The starting design was a nanobody set against a domain of human spectrin beta chain, non-erythrocytic 5 (SPTBN5), with all three of its CDR loops on the target.

The target sequence was: TPTMEGSLEFKQHLLPGGRQPSSSSWDSCRGNLQGSSLSLFLDERMAAEKVASIALLDLTGARCERLRGRHGRKHTFSLRLTSGAEILFAAPSEEQAESWWRALGSTAA

The nanobody began as: DVQLVESGGGLVQPGGSLRLSCAASGFIFHMYAVGWFRQAPGKEREFIGGISYRGGNWFYAVSVKGRFTISRDNSKNTLYLQMNSLRPEDTAVYYCAAKVGFSWELPSDYDYWGQGTLVTVSS

Residues were numbered sequentially along each chain, without an antibody scheme. In CDR1, M31 lay against the target's L42, M46 and A52. CDR2 paired its backbone with target S22, S23 and S25, while its R54 formed a salt bridge with target D27. In CDR3, F102 sat among the target's F10, Q12, L40, A55, L57 and I87, and E105 formed a salt bridge with target R19.

Nothing here was measured: the structures were predicted, and every effect rested on a computed assessment of the interface.

The first mutant, H30K in CDR1, probably came out behind the starting design in the prediction. Histidine had only grazed target L42, whereas the longer lysine rested against it. The closer contact did not account for the apparent setback, and the start remained the working design.

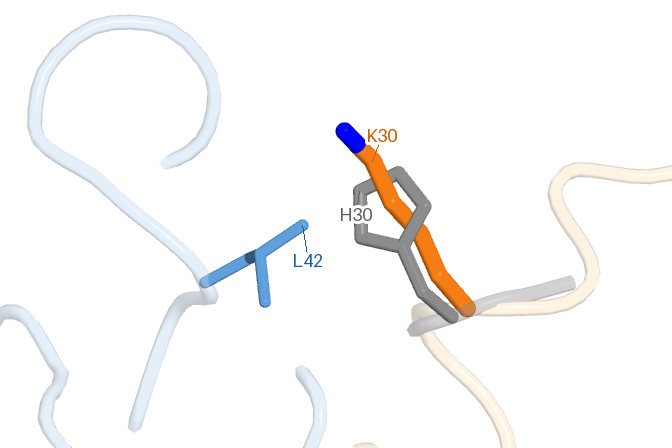
H30K beside target L42, with the old side chain in gray, the new one in orange and the target in blue. In every panel, a dashed line is a polar contact in that particular model; the description keeps to bonds found in a majority of the models.

With H30D, the prediction came out about level. Aspartate brushed target L42 as lightly as histidine had, so a negative charge seemed neither useful nor costly at this edge. Histidine stayed.

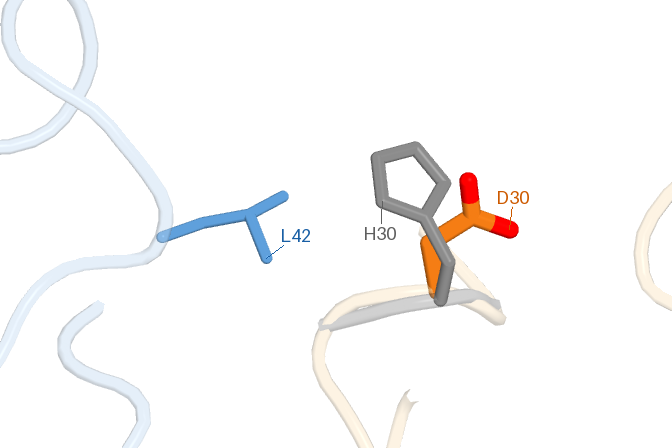
H30D beside target L42.

H30R came out ahead in the prediction and became the working design. Arginine settled against target L42, while binder Y53 gained packing on target D27 and L42 and lost a hydrogen bond to the backbone of target I54. Since lysine had also reached L42, that contact alone could not explain the gain; the adjustment around Y53 may have contributed.

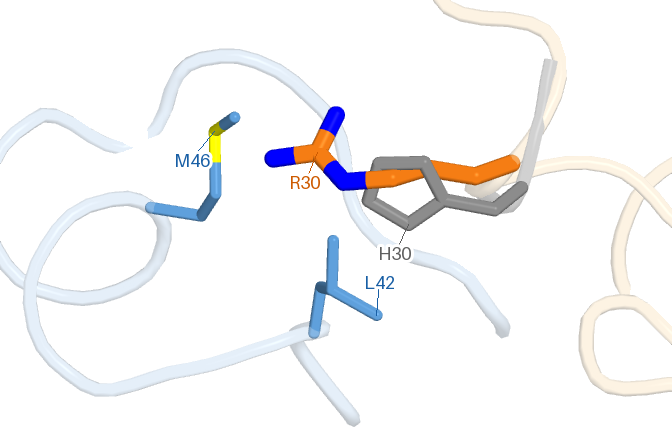
H30R with target L42 and M46.

In CDR3, F102Y fell far behind in the prediction. Phenylalanine had occupied a largely hydrophobic pocket formed by the target's F10, Q12, L40, A55, L57 and I87, with its backbone hydrogen-bonded to Q12. With tyrosine, the nanobody could not be placed reliably, so no new contacts could be trusted. The pocket probably had little room for an added hydroxyl, which is also costly to bury without a partner. Phenylalanine was kept.

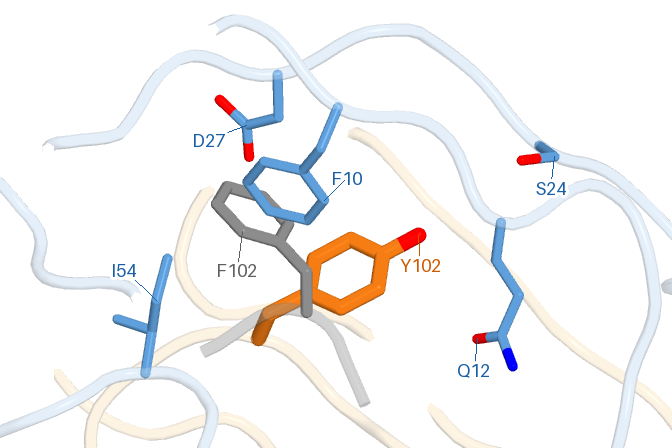
F102Y with target F10, Q12, S24, D27 and I54, the old binder laid onto the new pose.

The next mutant combined M31S in CDR1 with W58T in CDR2, and the prediction put it ahead. Serine gave up methionine's packing on target M46 and A52, and binder I28 now met M46. Threonine kept the backbone pairing with target S22 and S23, exchanging tryptophan's packing for further hydrogen bonding to S23. A small hydroxyl-bearing side chain plausibly suited this serine-rich strand, but neither replacement could be credited alone. Both were carried forward.

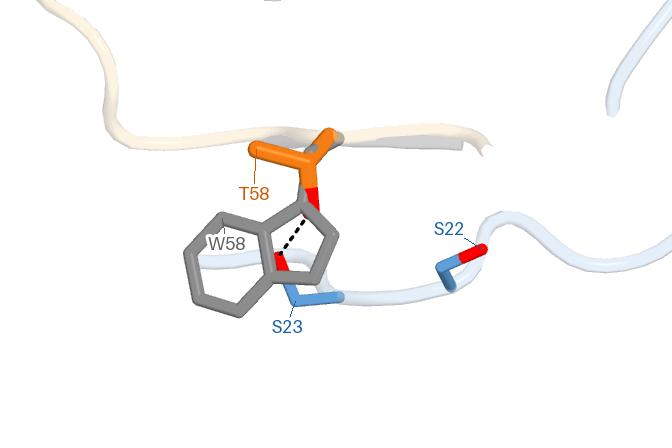
W58T alongside target S22 and S23.

R54T, in CDR2, came out behind the working design in the prediction. Arginine had made the salt bridge to target D27 along with hydrogen bonds to target S28 and the backbone of L42. Threonine still touched D27 and hydrogen-bonded to it, but made none of those other links. The position seemed to need arginine's charge, its reach or both, and R54 remained.

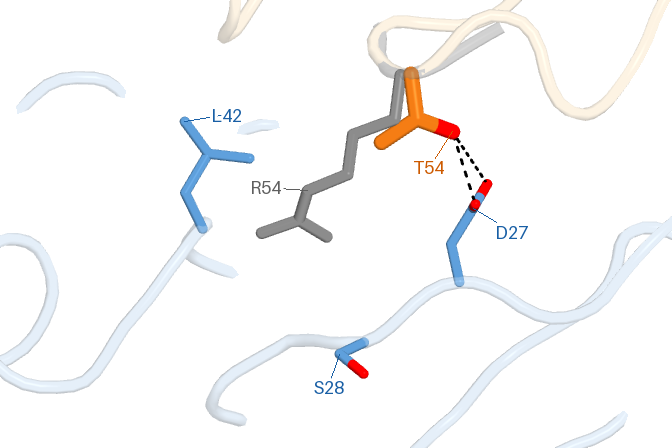
R54T with target D27, S28 and L42.

For Y53F, also in CDR2, the predicted result was roughly a tie. Phenylalanine preserved the ring's contacts with target F10, D27, L42 and I54 while dropping tyrosine's hydrogen bond to the backbone of target S28. That suggested the hydroxyl added little. The working design kept its tyrosine.

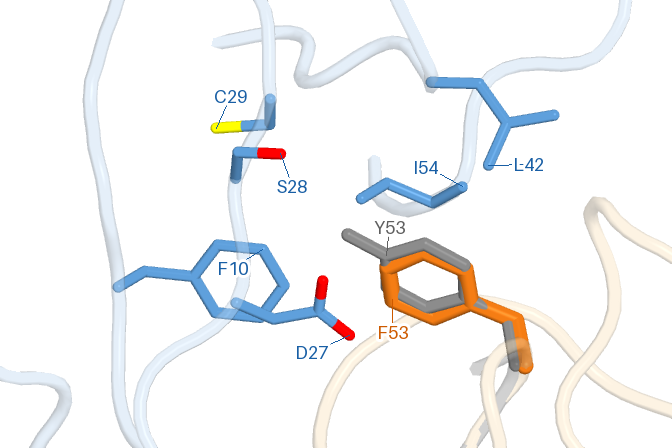
Y53F among target F10, D27, S28, C29, L42 and I54.

The prediction left F102A far behind. Where the phenyl ring had packed into the pocket around target F10, L40, L57 and I87, alanine offered only a methyl group, and no dependable arrangement of the complex emerged. Emptying the pocket most likely removed a central anchor, and the mutant was set aside.

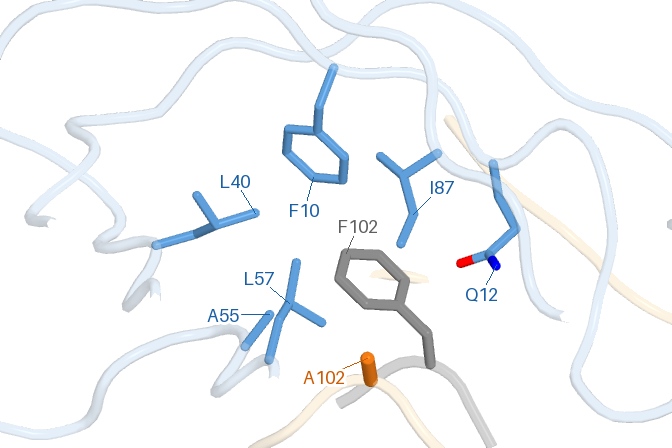
F102A with target F10, Q12, L40, A55, L57 and I87.

Y53W moved ahead in the prediction and joined the working design. Tryptophan held on to target F10 and I54, though it lost tyrosine's contacts with D27, S28 and L42. Elsewhere, binder R30 gained a salt bridge to target D43 and packing on M46 while approaching the like-charged R45, and CDR2 shed some hydrogen bonds. The broader ring may have covered the hydrophobic patch at F10 and I54 better, but such mixed changes left the cause uncertain.

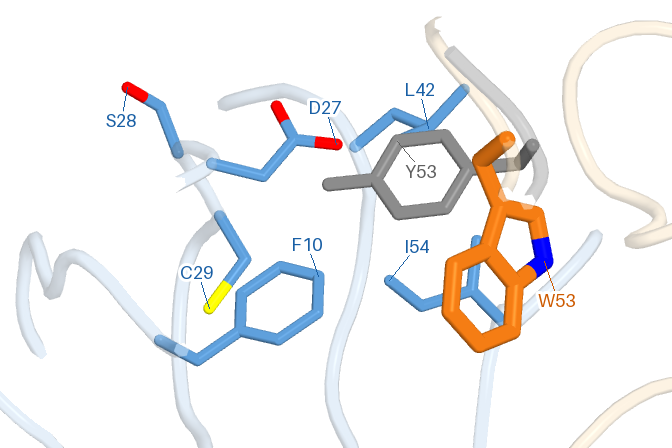
Y53W among target F10, D27, S28, C29, L42 and I54.

Back in CDR3, S103W finished behind in the prediction. Serine had scarcely reached target P16, whereas tryptophan spread over target L15, P16, L81 and A85 and hydrogen-bonded through its backbone to Q12. Meanwhile binder F59 lost its contact with L15, and binder R30 came away from target M46. The bulky ring may have competed with F59 for the same surface, so that new packing came at the expense of old. Serine was retained.

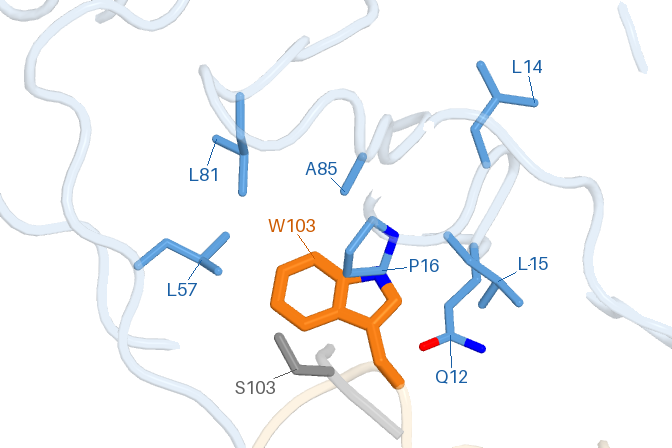
S103W with target Q12, L14, L15, P16, L57, L81 and A85.

With F59Y in CDR2, the mutant came out ahead in the prediction. Phenylalanine had rested on target L15 and P21, and tyrosine kept only P21 in this model. Nearby, binder N57 gained packing and a hydrogen bond with target S23, while binder G56, T58 and W104 lost some contact. The new hydroxyl had no evident partner, so the contacts did not readily explain the gain. Y59 was carried forward.

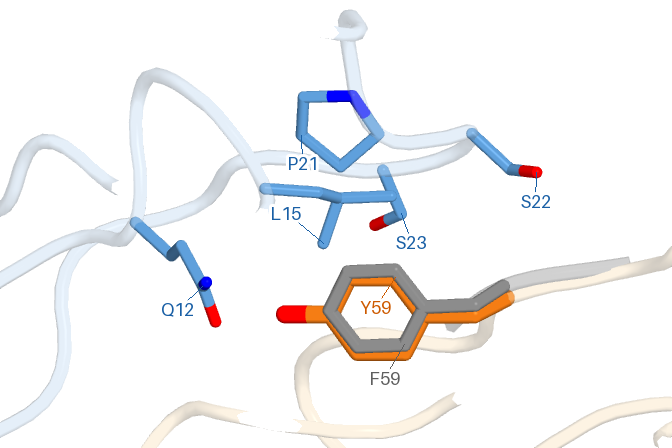
F59Y with target Q12, L15, P21, S22 and S23.

N57T in CDR2 and V100T in CDR3 came together, and the prediction placed the pair ahead. Asparagine had lain along target S23, S24 and S25; threonine leaned on target P21 instead. Binder G56 and T58 regained their backbone pairing with target S25 and S22, respectively. At position 100, threonine met target I54 just as the similarly shaped valine had. Better backbone pairing was a plausible source of the gain, although the replacements were not tested apart. Both entered the working design.

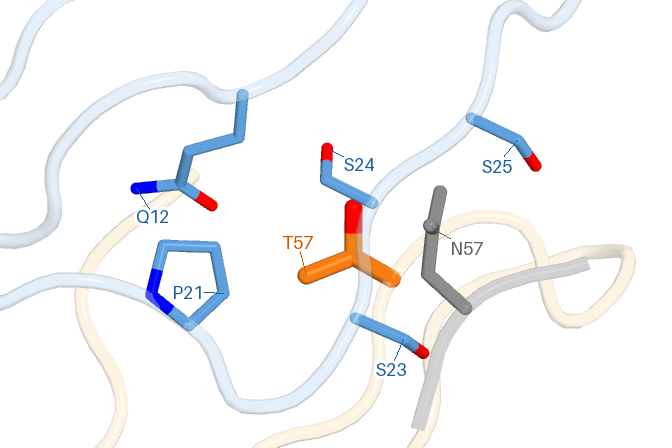
N57T with target Q12, P21, S23, S24 and S25.

W104Y, in CDR3, ran about even in the prediction. Tryptophan had touched target L15 and hydrogen-bonded to target Q12, and tyrosine kept only the L15 contact. An aromatic ring against that leucine appeared sufficient, with the hydrogen bond mattering little. W104 stayed in place.

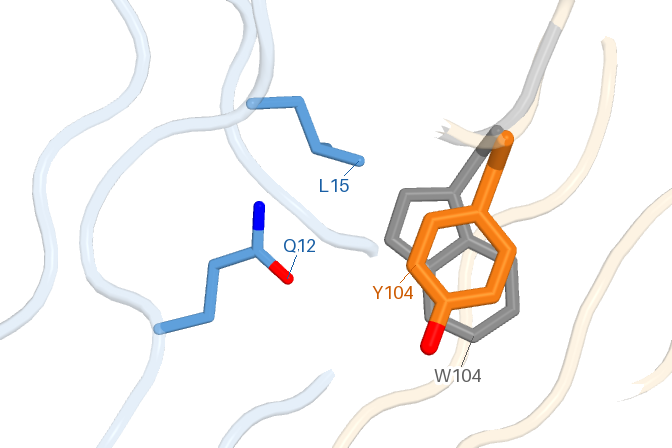
W104Y beside target Q12 and L15.

In CDR1, S31L dropped behind in the prediction. In the working design, serine sat against target A52 and hydrogen-bonded to its backbone. Leucine traded this for packing on target L42 and I54, and binder Y59 picked up a hydrogen bond to target R19. A small polar residue able to meet the loop's backbone apparently suited the spot better than extra hydrophobic bulk, and serine was kept.

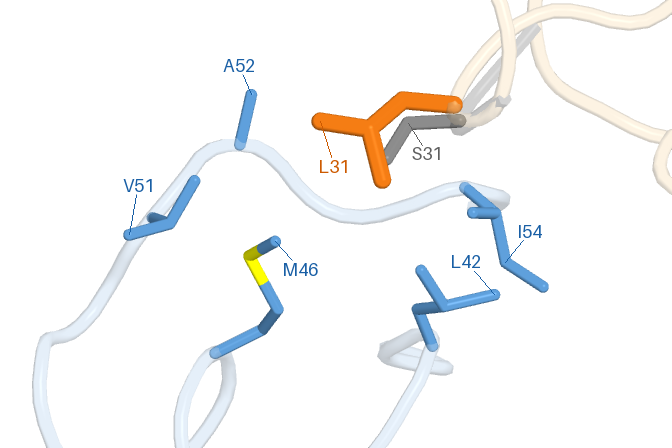
S31L with target L42, M46, V51, A52 and I54.

The mutant carrying T57K and T100V came out far behind in the prediction. Lysine left target P21 for S24 and S25, hydrogen-bonding to the backbone of S25. Binder G56 lost its own bonds to S25, and R54 lost packing on target D27, although T58 added hydrogen bonds to target S22 and S23. Valine touched target I54 as threonine had. Because valine had been present in earlier working designs, disruption of CDR2 by the long lysine seemed the likelier cause, but no mutant isolated it. Neither replacement was adopted.

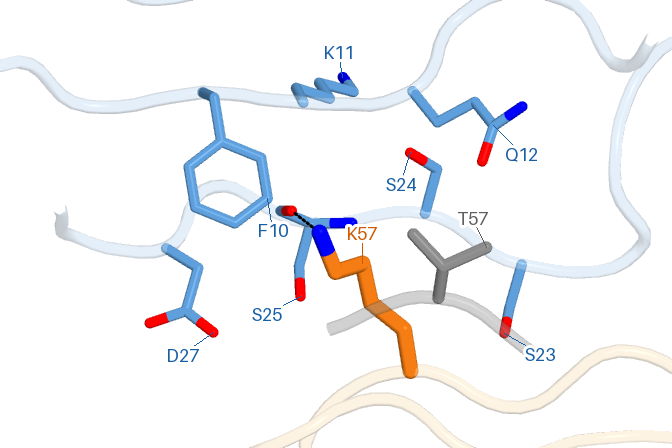
T57K with target F10, K11, Q12, S23, S24, S25 and D27.

Pairing Y59E in CDR2 with F102S in CDR3 put the mutant far behind in the prediction. Y59 had been resting on target L15 and P21, and F102 had filled its hydrophobic pocket; with both rings exchanged for polar groups, the nanobody's position became uncertain. The other replacements at 102 suggested that serine could have been enough to cause this, though glutamate's share was unknown. Both aromatic residues stayed.

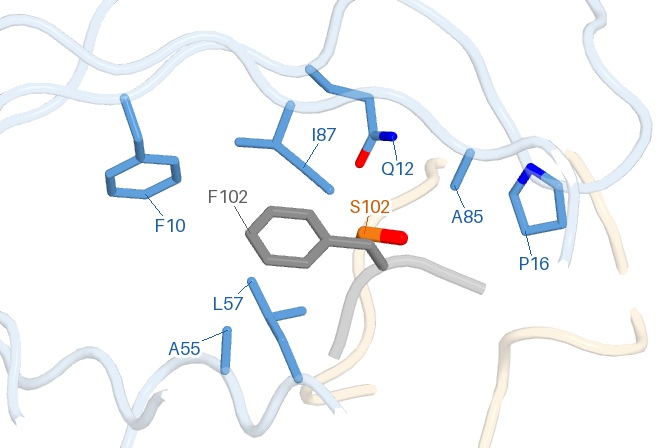
F102S with target F10, Q12, P16, A55, L57, A85 and I87.

The best design of the series therefore carried H30R, M31S, Y53W, N57T, W58T, F59Y and V100T. It came out far ahead of the start in the prediction, and its interface was modelled with confidence.

Its sequence was: DVQLVESGGGLVQPGGSLRLSCAASGFIFRSYAVGWFRQAPGKEREFIGGISWRGGTTYYAVSVKGRFTISRDNSKNTLYLQMNSLRPEDTAVYYCAAKTGFSWELPSDYDYWGQGTLVTVSS

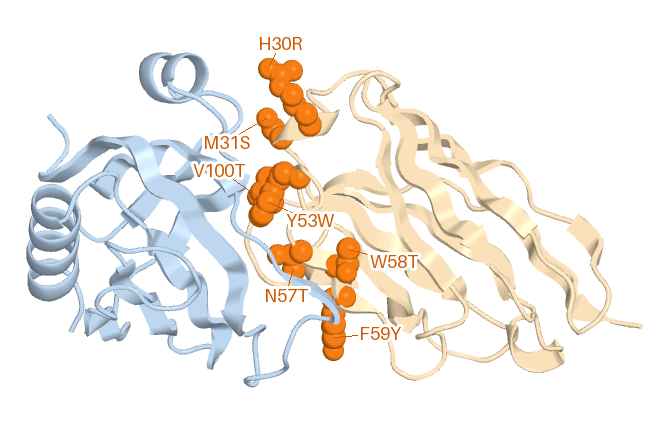
The whole final complex, with the target in pale blue, the binder in pale orange and the side chains that differ from the start as orange spheres.

What the predictions favored above all was phenylalanine at binder position 102, in the pocket lined by target F10, L40, L57 and I87. In CDR2, they preferred tryptophan at 53 against target F10 and I54, arginine at 54 opposite target D27, and tyrosine at 59 by target L15 and P21. Threonines at 57 and 58, each introduced with another replacement, accompanied backbone pairing along target S22, S23 and S25. In CDR1, arginine did best at 30 beside target L42, and a small serine suited 31 at target A52. Position 104 accepted tryptophan or tyrosine, while threonine at 100 was never assessed alone and the E105 salt bridge went untested.

The predictions argued against shrinking F102 or adding a hydroxyl to it, against a short neutral residue at 54, and against bulk at 31 or 103. Lysine was probably unfavorable at 30 and suspect at 57. Extra contact alone was a poor guide: the favored binder kept the pocket filled, the charge on target D27 matched and the CDR2 backbone paired with the target.